# Editing a minibinder against a Streptomyces protein

Let's begin on the surface our binder covers. A helix offers aromatic and aliphatic side chains flanked by charges, a neighbouring strand exposes its backbone, and charged loops lie nearby. The target is a putative restriction endonuclease domain-containing protein from Streptomyces.

Here is its sequence: MPPQRDTHWEITFDILEQLRTTYERRQLKTDVRIDLPGHLNGFASDVVALSPDAIKGEDGRWRYQDIEFVAEVISKATAANDYGVKKAVYATAGVPVYLIVDPYTGTWHLHTLPKEDEYRSVLSLDFGTPVDLTSTVVGLTLATDAFPRD

And here is our 91-residue starting binder: MKLLKLLKKELLEGKKEFAKNDDADEFSSLQSQFSFDIFLLIDEADDEKEFEEIEKLLKEARKLFKEYGGDHGVEHIDFLEKSFEKYKKKQ

Predicted starting complex, target first:
Amino acid sequence: MPPQRDTHWEITFDILEQLRTTYERRQLKTDVRIDLPGHLNGFASDVVALSPDAIKGEDGRWRYQDIEFVAEVISKATAANDYGVKKAVYATAGVPVYLIVDPYTGTWHLHTLPKEDEYRSVLSLDFGTPVDLTSTVVGLTLATDAFPRD
Amino acid sequence: MKLLKLLKKELLEGKKEFAKNDDADEFSSLQSQFSFDIFLLIDEADDEKEFEEIEKLLKEARKLFKEYGGDHGVEHIDFLEKSFEKYKKKQ
């Protein structure tokens, strides 16, 4: 079985590096716990871009009100809840841009327009097609042609 | 390298925080920031002295992160070491 951890981290750090064109180093986080609404046991978000005014809460976690972008890179180990539960939590938190990157299907899924516990917009395309975030708070286009596939 | 000096300082500060504080969320935050910063630093390295300094940082971070996070605590370090070896071969 190929090492899923390497594919996961390669995509994760590729995204973070691209985000550096618009975000300062301290605004970008990986594998970090966020103080999210609801009663979920602390899962960690793979990629988080924070507003420049972001602050930590008293529990040492970043606050969901400060999130401008989240990406989750699908892995086999804990994938069962990623598409459903995490998406609903991010939508409830009002995260304006949520990207799912799935190296097993070679696709990405861009969720925008959060309302209550759902995203009202989804765009799903193959790796190789850039993710156009130019109309969002993120303000850039993410290349996906170098993302490894499983 | 300015980022190298910063990372040495951040790792030292993190050691002090862990000694005072057994807060898992503080550990996770330090682990996250260090991992991304060292990933960026790898692209800046261009001589053997810098390579040696990065190797030392990774060894120190591995000790610290394993102590507070066990096997999961070193996942980032495992990936970074592999990425660094690939980078060095291209140089």

All the structures and binding effects we discuss come from computation, not from experiments.

The binder engages mainly through helices 2 and 4. Each variant is built on the best design so far, the baseline, and its edits carry forward only if it ranks better.

## F36W

F36W, in helix 2, underperforms in silico. The original phenylalanine nestles against the target's F13, L16, R20 and L28. With tryptophan, the binder has no reliable placement, so we can only infer that the larger ring fits poorly.

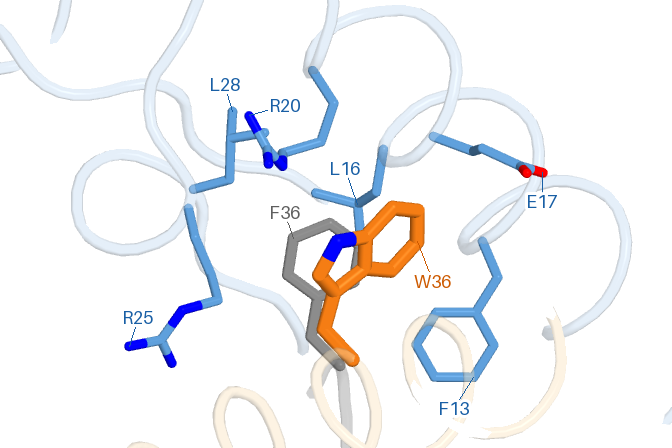
F36W laid onto the baseline pose, with the old side chain gray, the new one orange, and target residues including F13, L16 and R20 blue. Each close-up shows one of several predicted models, with close polar atoms joined by dashes; the text counts only contacts that most of the models share.

## L40E

With L40E, also in helix 2, computed binding goes down. The leucine rests against the target's R25. Glutamate could in principle pair with that arginine, but no dependable pose emerges. Perhaps nonpolar contact serves better here.

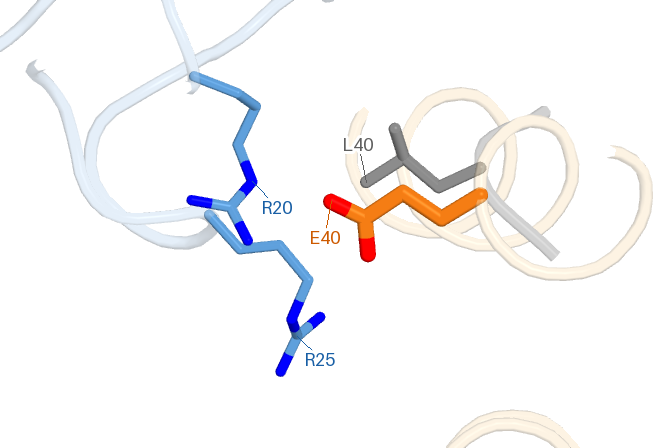
L40E laid onto the baseline pose, beside target R20 and R25.

## E26D+F36L

E26D+F36L ranks worse. In helix 2, it shortens the acid that pairs with target K56 and removes the ring lying against target F13 and L16. The variant's placement is uncertain, and either edit could be responsible.

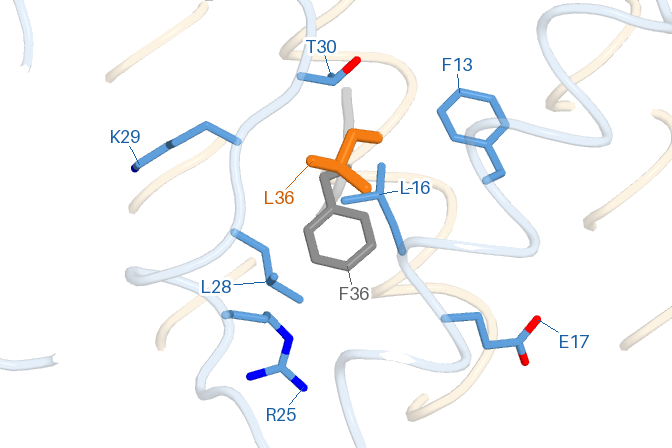
F36L with target residues including F13, L16 and L28.

## E26Q+Q33L+K82Y

E26Q+Q33L+K82Y is predicted to diminish binding. In the baseline, binder E26 and K82 form salt bridges with target K56 and D6, while binder Q33 hydrogen-bonds to target K29. The edits remove both charges and that amide, a plausible cost, though we have no trustworthy pose to inspect.

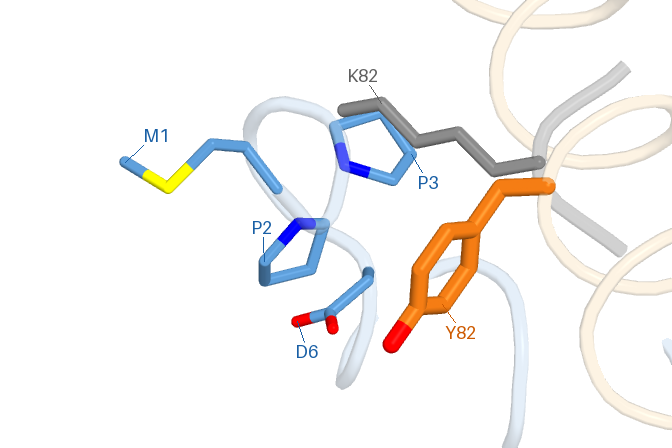
K82Y beside target M1, P2, P3 and D6.

## S28N+S29D

S28N+S29D outperforms the baseline in silico by a wide margin. Both helix 2 serines only graze the target. Now binder N28 hydrogen-bonds to the backbone of target D31 and R33, and leans on V32 and R33. Binder D29 forms salt bridges with target K29 and K56, plus a hydrogen bond to W62. Elsewhere, binder H72 engages target D31, and binder Q33 meets target R26.

Longer polar side chains seem to reach partners the serines miss, though we cannot divide the credit. Both edits carry forward.

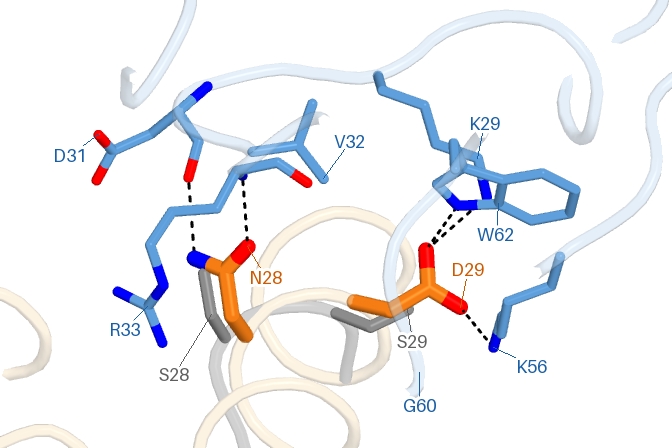
S28N and S29D among target K29, D31, R33, K56 and W62.

## E10D+S32M+E67K

Computed binding goes down sharply with E10D+S32M+E67K. In the baseline, the binder's E10, in helix 1, pairs with target R26, and its S32 hydrogen-bonds to the backbone of target T30. Its E67, in helix 3, has no lasting contact. Losing the serine hydroxyl may matter, but the edits come together and the pose is unresolved.

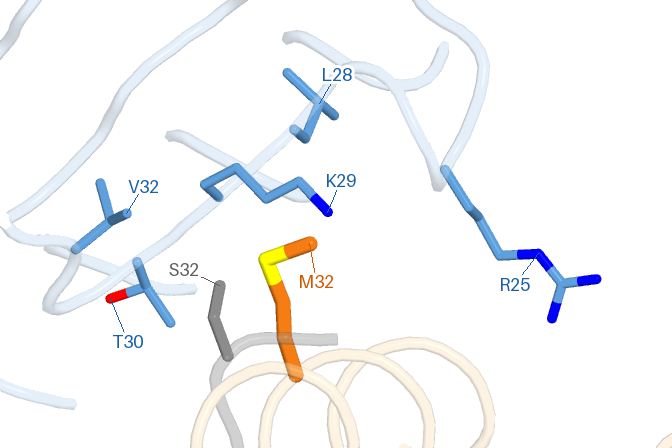
S32M near target L28, K29, T30 and V32.

## F79L

F79L, in helix 4, ranks far worse. The phenylalanine lies across target W9, E10 and F13, and with leucine the binder cannot be placed confidently. Leucine is hydrophobic too, so the broad aromatic face is probably what counts.

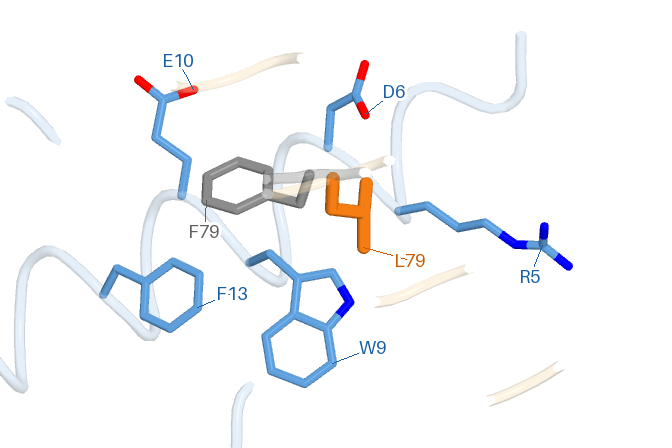
F79L facing target W9, E10 and F13.

## D29S+E50D

D29S+E50D underperforms heavily in silico. Serine lacks the charge that binder D29 offers target K29 and K56, while binder E50, in helix 3, has no regular partner on the target. The lost charge may matter in this setting, but the edit is not isolated and no clear pose results.

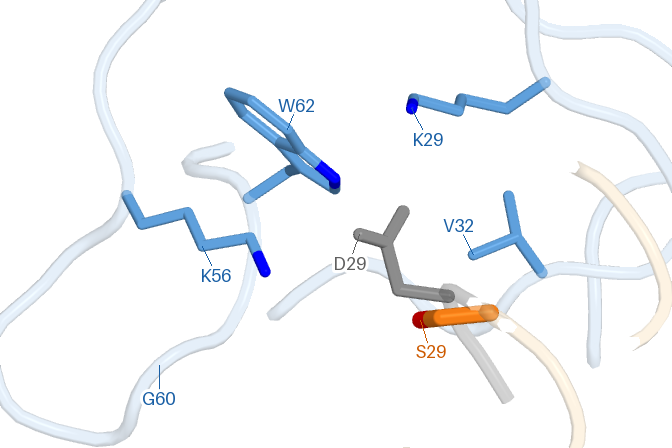
D29S near target K29, K56 and W62.

## E10V+A24R+D29E

E10V+A24R+D29E is predicted to diminish binding. Binder V10 gives up the salt bridge to target R26, and binder R24 loses the hydrogen bond that alanine's backbone makes to target R33. Binder E29 keeps target K29 and W62 but loses K56. The backbone bonds made by binder N28 also go, suggesting that this stretch sits less snugly.

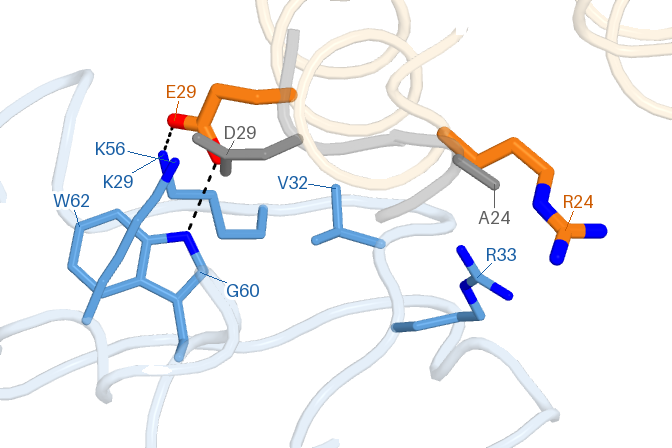
D29E and A24R with target K29, R33, K56 and W62.

## N28S+Q33N

N28S+Q33N ranks much worse. Binder N28 grips the backbone of target D31 and R33, and binder Q33 reaches target R26 and K29. Both replacements are shorter and may fall short of those partners, although the variant's pose is too uncertain to tell.

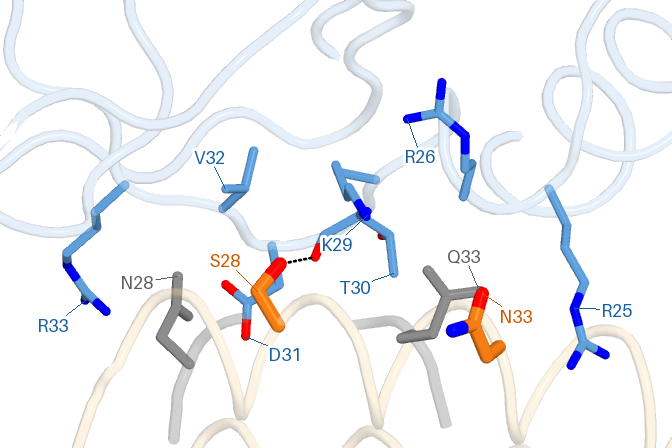
N28S and Q33N alongside target R26, K29, D31 and R33.

## E75V+K86R

With E75V+K86R, in helix 4, computed binding goes down. Binder R86 preserves the salt bridge to target E10. Binder V75 still touches target W9 but cannot pair with R5 as glutamate does, and binder H72 lets go of target D31. Those losses make E75V the likelier cause.

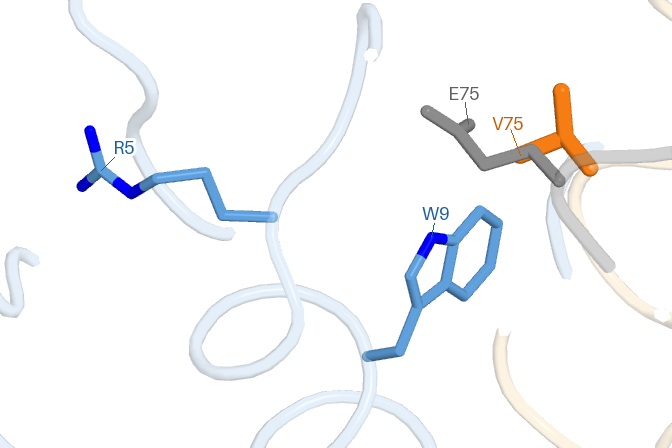
E75V beside target R5 and W9.

## D29S+F39W+K82R

D29S+F39W+K82R is predicted to boost binding. In helix 2, W39 keeps phenylalanine's contacts with target F13 and E17 and adds D14. In helix 4, R82 retains the salt bridge to target D6 and also lies against P3.

Notice the price: binder S29 surrenders the links to target K29, K56 and W62. The larger ring and broader charged group may compensate, helped by new contacts from binder L40 to target E17 and binder F79 to target D6. No edit is isolated, and all three enter the baseline.

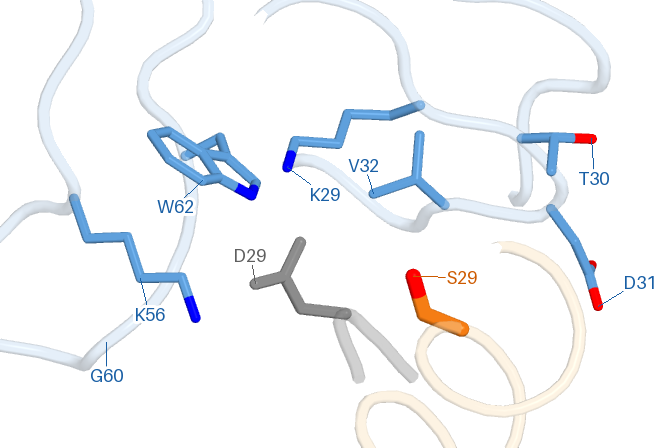
D29S with target residues including K29, T30, K56 and W62.

## H76M

H76M, in helix 4, outperforms the baseline in silico. Histidine touches and hydrogen-bonds to target W9. Methionine gives up that bond but reaches both W9 and F13, so a flexible nonpolar chain seems to suit this aromatic patch.

Helix 2 adjusts too: its S29 bonds to the backbone of target T30, its S35 meets target F13, and its W39 shifts its packing from target E17 to E10. We keep H76M.

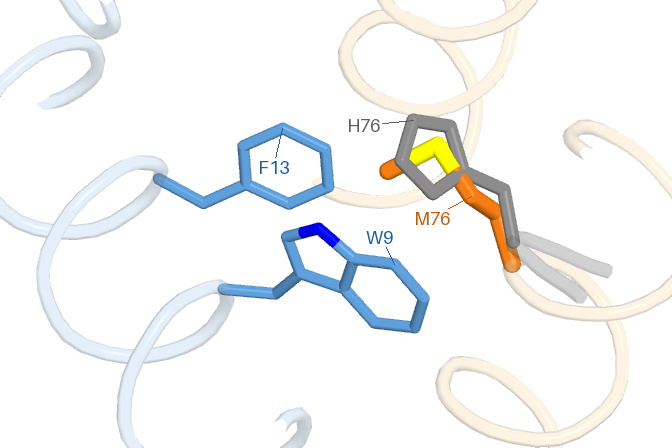
H76M next to target W9 and F13.

## E10D+K15D+S32M

E10D+K15D+S32M ranks far worse. Neither helix 1 position holds a steady contact, before or after. Binder M32 trades serine's hydrogen bond to target D31 for packing against W9, T30 and D31. Binder S29 and Q33 lose bonds to the backbone of target T30 and L28, so the bulkier residue may unsettle helix 2.

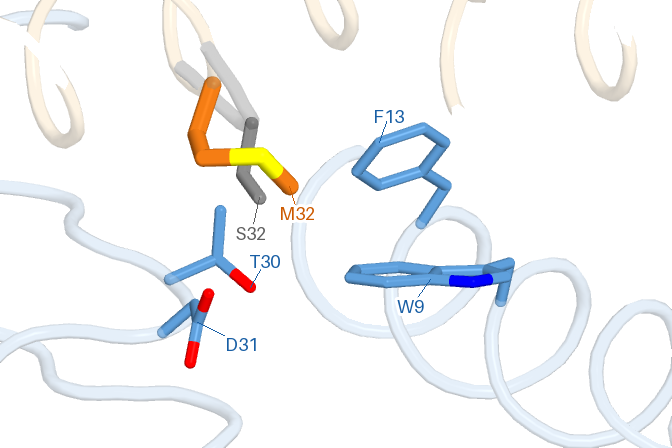
S32M amid target W9, F13, T30 and D31.

## L7V+G14A

L7V+G14A underperforms in silico. These helix 1 positions have no persistent target contact in either design, so direct contacts don't explain the result. Binder L6 and E10 pick up target R25, while binder S29 and Q33 lose the backbone of target T30, hinting at an indirect shift.

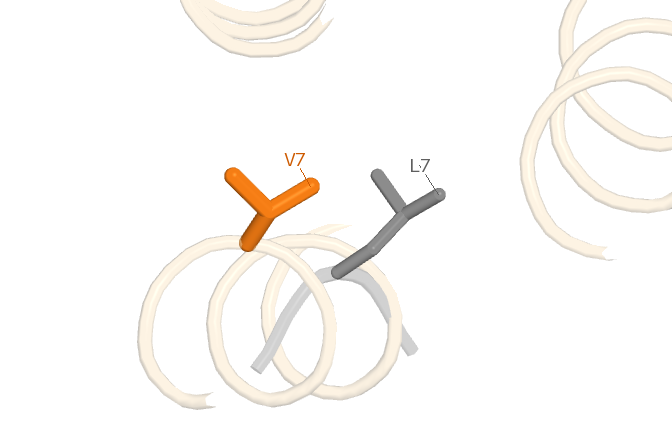
L7V, with the baseline laid onto the variant's pose and no target residue near enough to draw.

## H72D

H72D, in helix 4, is predicted to diminish binding greatly. Histidine sits against target W9 and hydrogen-bonds to D31. Aspartate exchanges both for a salt bridge with target R5, apparently a poor trade. It has no ring to offer target W9, and the acidic D31 may repel it.

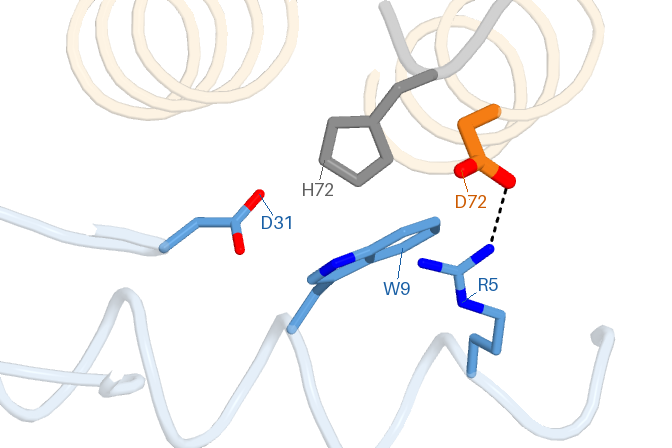
H72D with target R5, W9 and D31.

## S32M+H72D

Computed binding goes down with S32M+H72D. Both positions lose their hydrogen bonds to target D31. Binder M32 presses against target F13, T30 and D31, while binder D72 only brushes target R5. Curiously, the drop is smaller than for H72D alone. A new bond from binder N28 to target D31 may soften it.

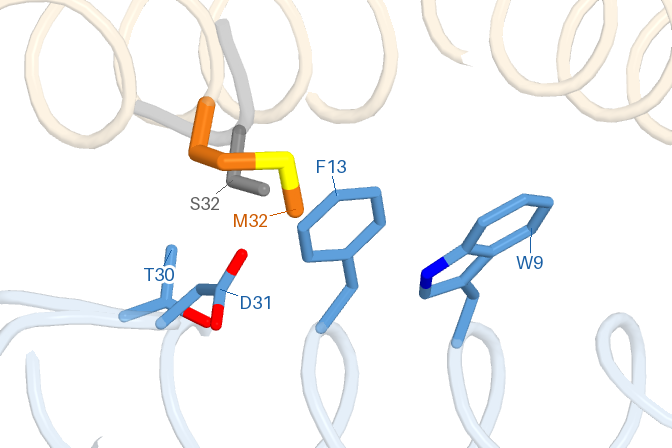
S32M beside target W9, F13, T30 and D31.

## S32M

S32M by itself ranks far worse. Methionine contacts target W9 and T30, but serine's hydrogen bond to target D31 disappears. So do the bonds from binder S29 and Q33 to the backbone of target T30, and the salt bridge from binder D23 to target R61. A small polar residue probably lets helix 2 sit close to the strand.

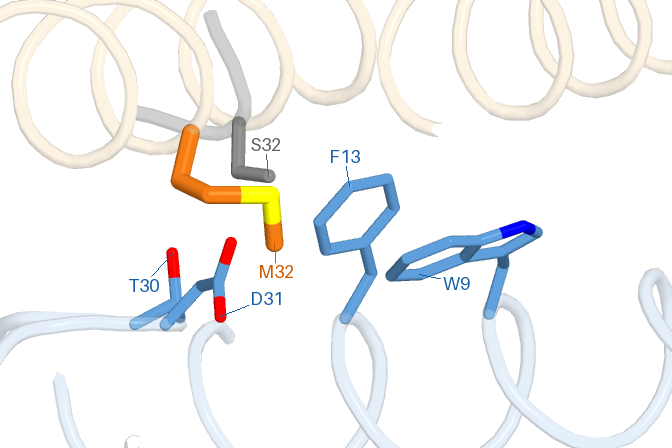
S32M with target W9, F13, T30 and D31 around it.

## S28N+F39W+H76M+K82R

Our best design is the baseline established by H76M. It carries S28N+F39W+H76M+K82R, with position 29 back at serine. It ranks far better than the start, and its interface is predicted with confidence.

Here is its sequence: MKLLKLLKKELLEGKKEFAKNDDADEFNSLQSQFSFDIWLLIDEADDEKEFEEIEKLLKEARKLFKEYGGDHGVEMIDFLERSFEKYKKKQ

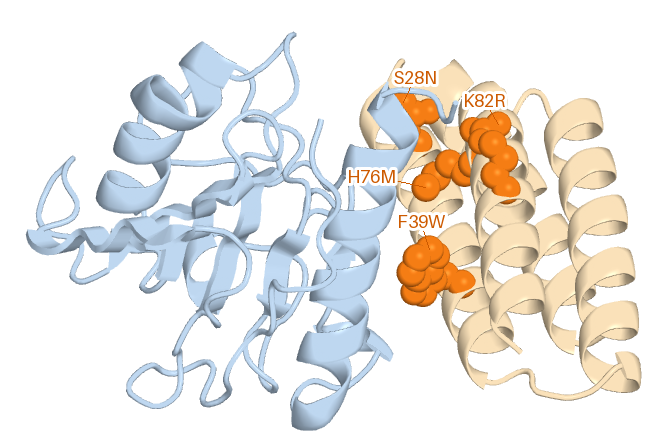
The whole complex, with the target pale blue, the binder pale orange, and the side chains changed by S28N+F39W+H76M+K82R as orange spheres.

So what does this target want? Over its W9, F13 and L16, the predictions favor well-fitted nonpolar side chains: phenylalanine at binder positions 36 and 79, and methionine at 76. Tryptophan at 39 is favored as part of a combination.

Along the target's strand and adjoining loop, they favor hydrogen bonders: a small serine at binder position 32, histidine at 72 and, on less direct evidence, glutamine at 33. Asparagine at 28 arrives in a favored pair, though it has no steady contact in the best design. Position 29 can do without an acid when W39 and R82 are present.

Around the rim, the modelled charges are mostly complementary. Binder D23, D25 and D37 meet target R61, R33 and R25, while binder R82 and K86 meet target D6 and E10.

The predictions argue against tryptophan at binder position 36, leucine at 79, methionine at 32, glutamate at 40 and aspartate at 72. They favor covering the aromatic patch while keeping helix 2 hydrogen-bonded to the target's backbone.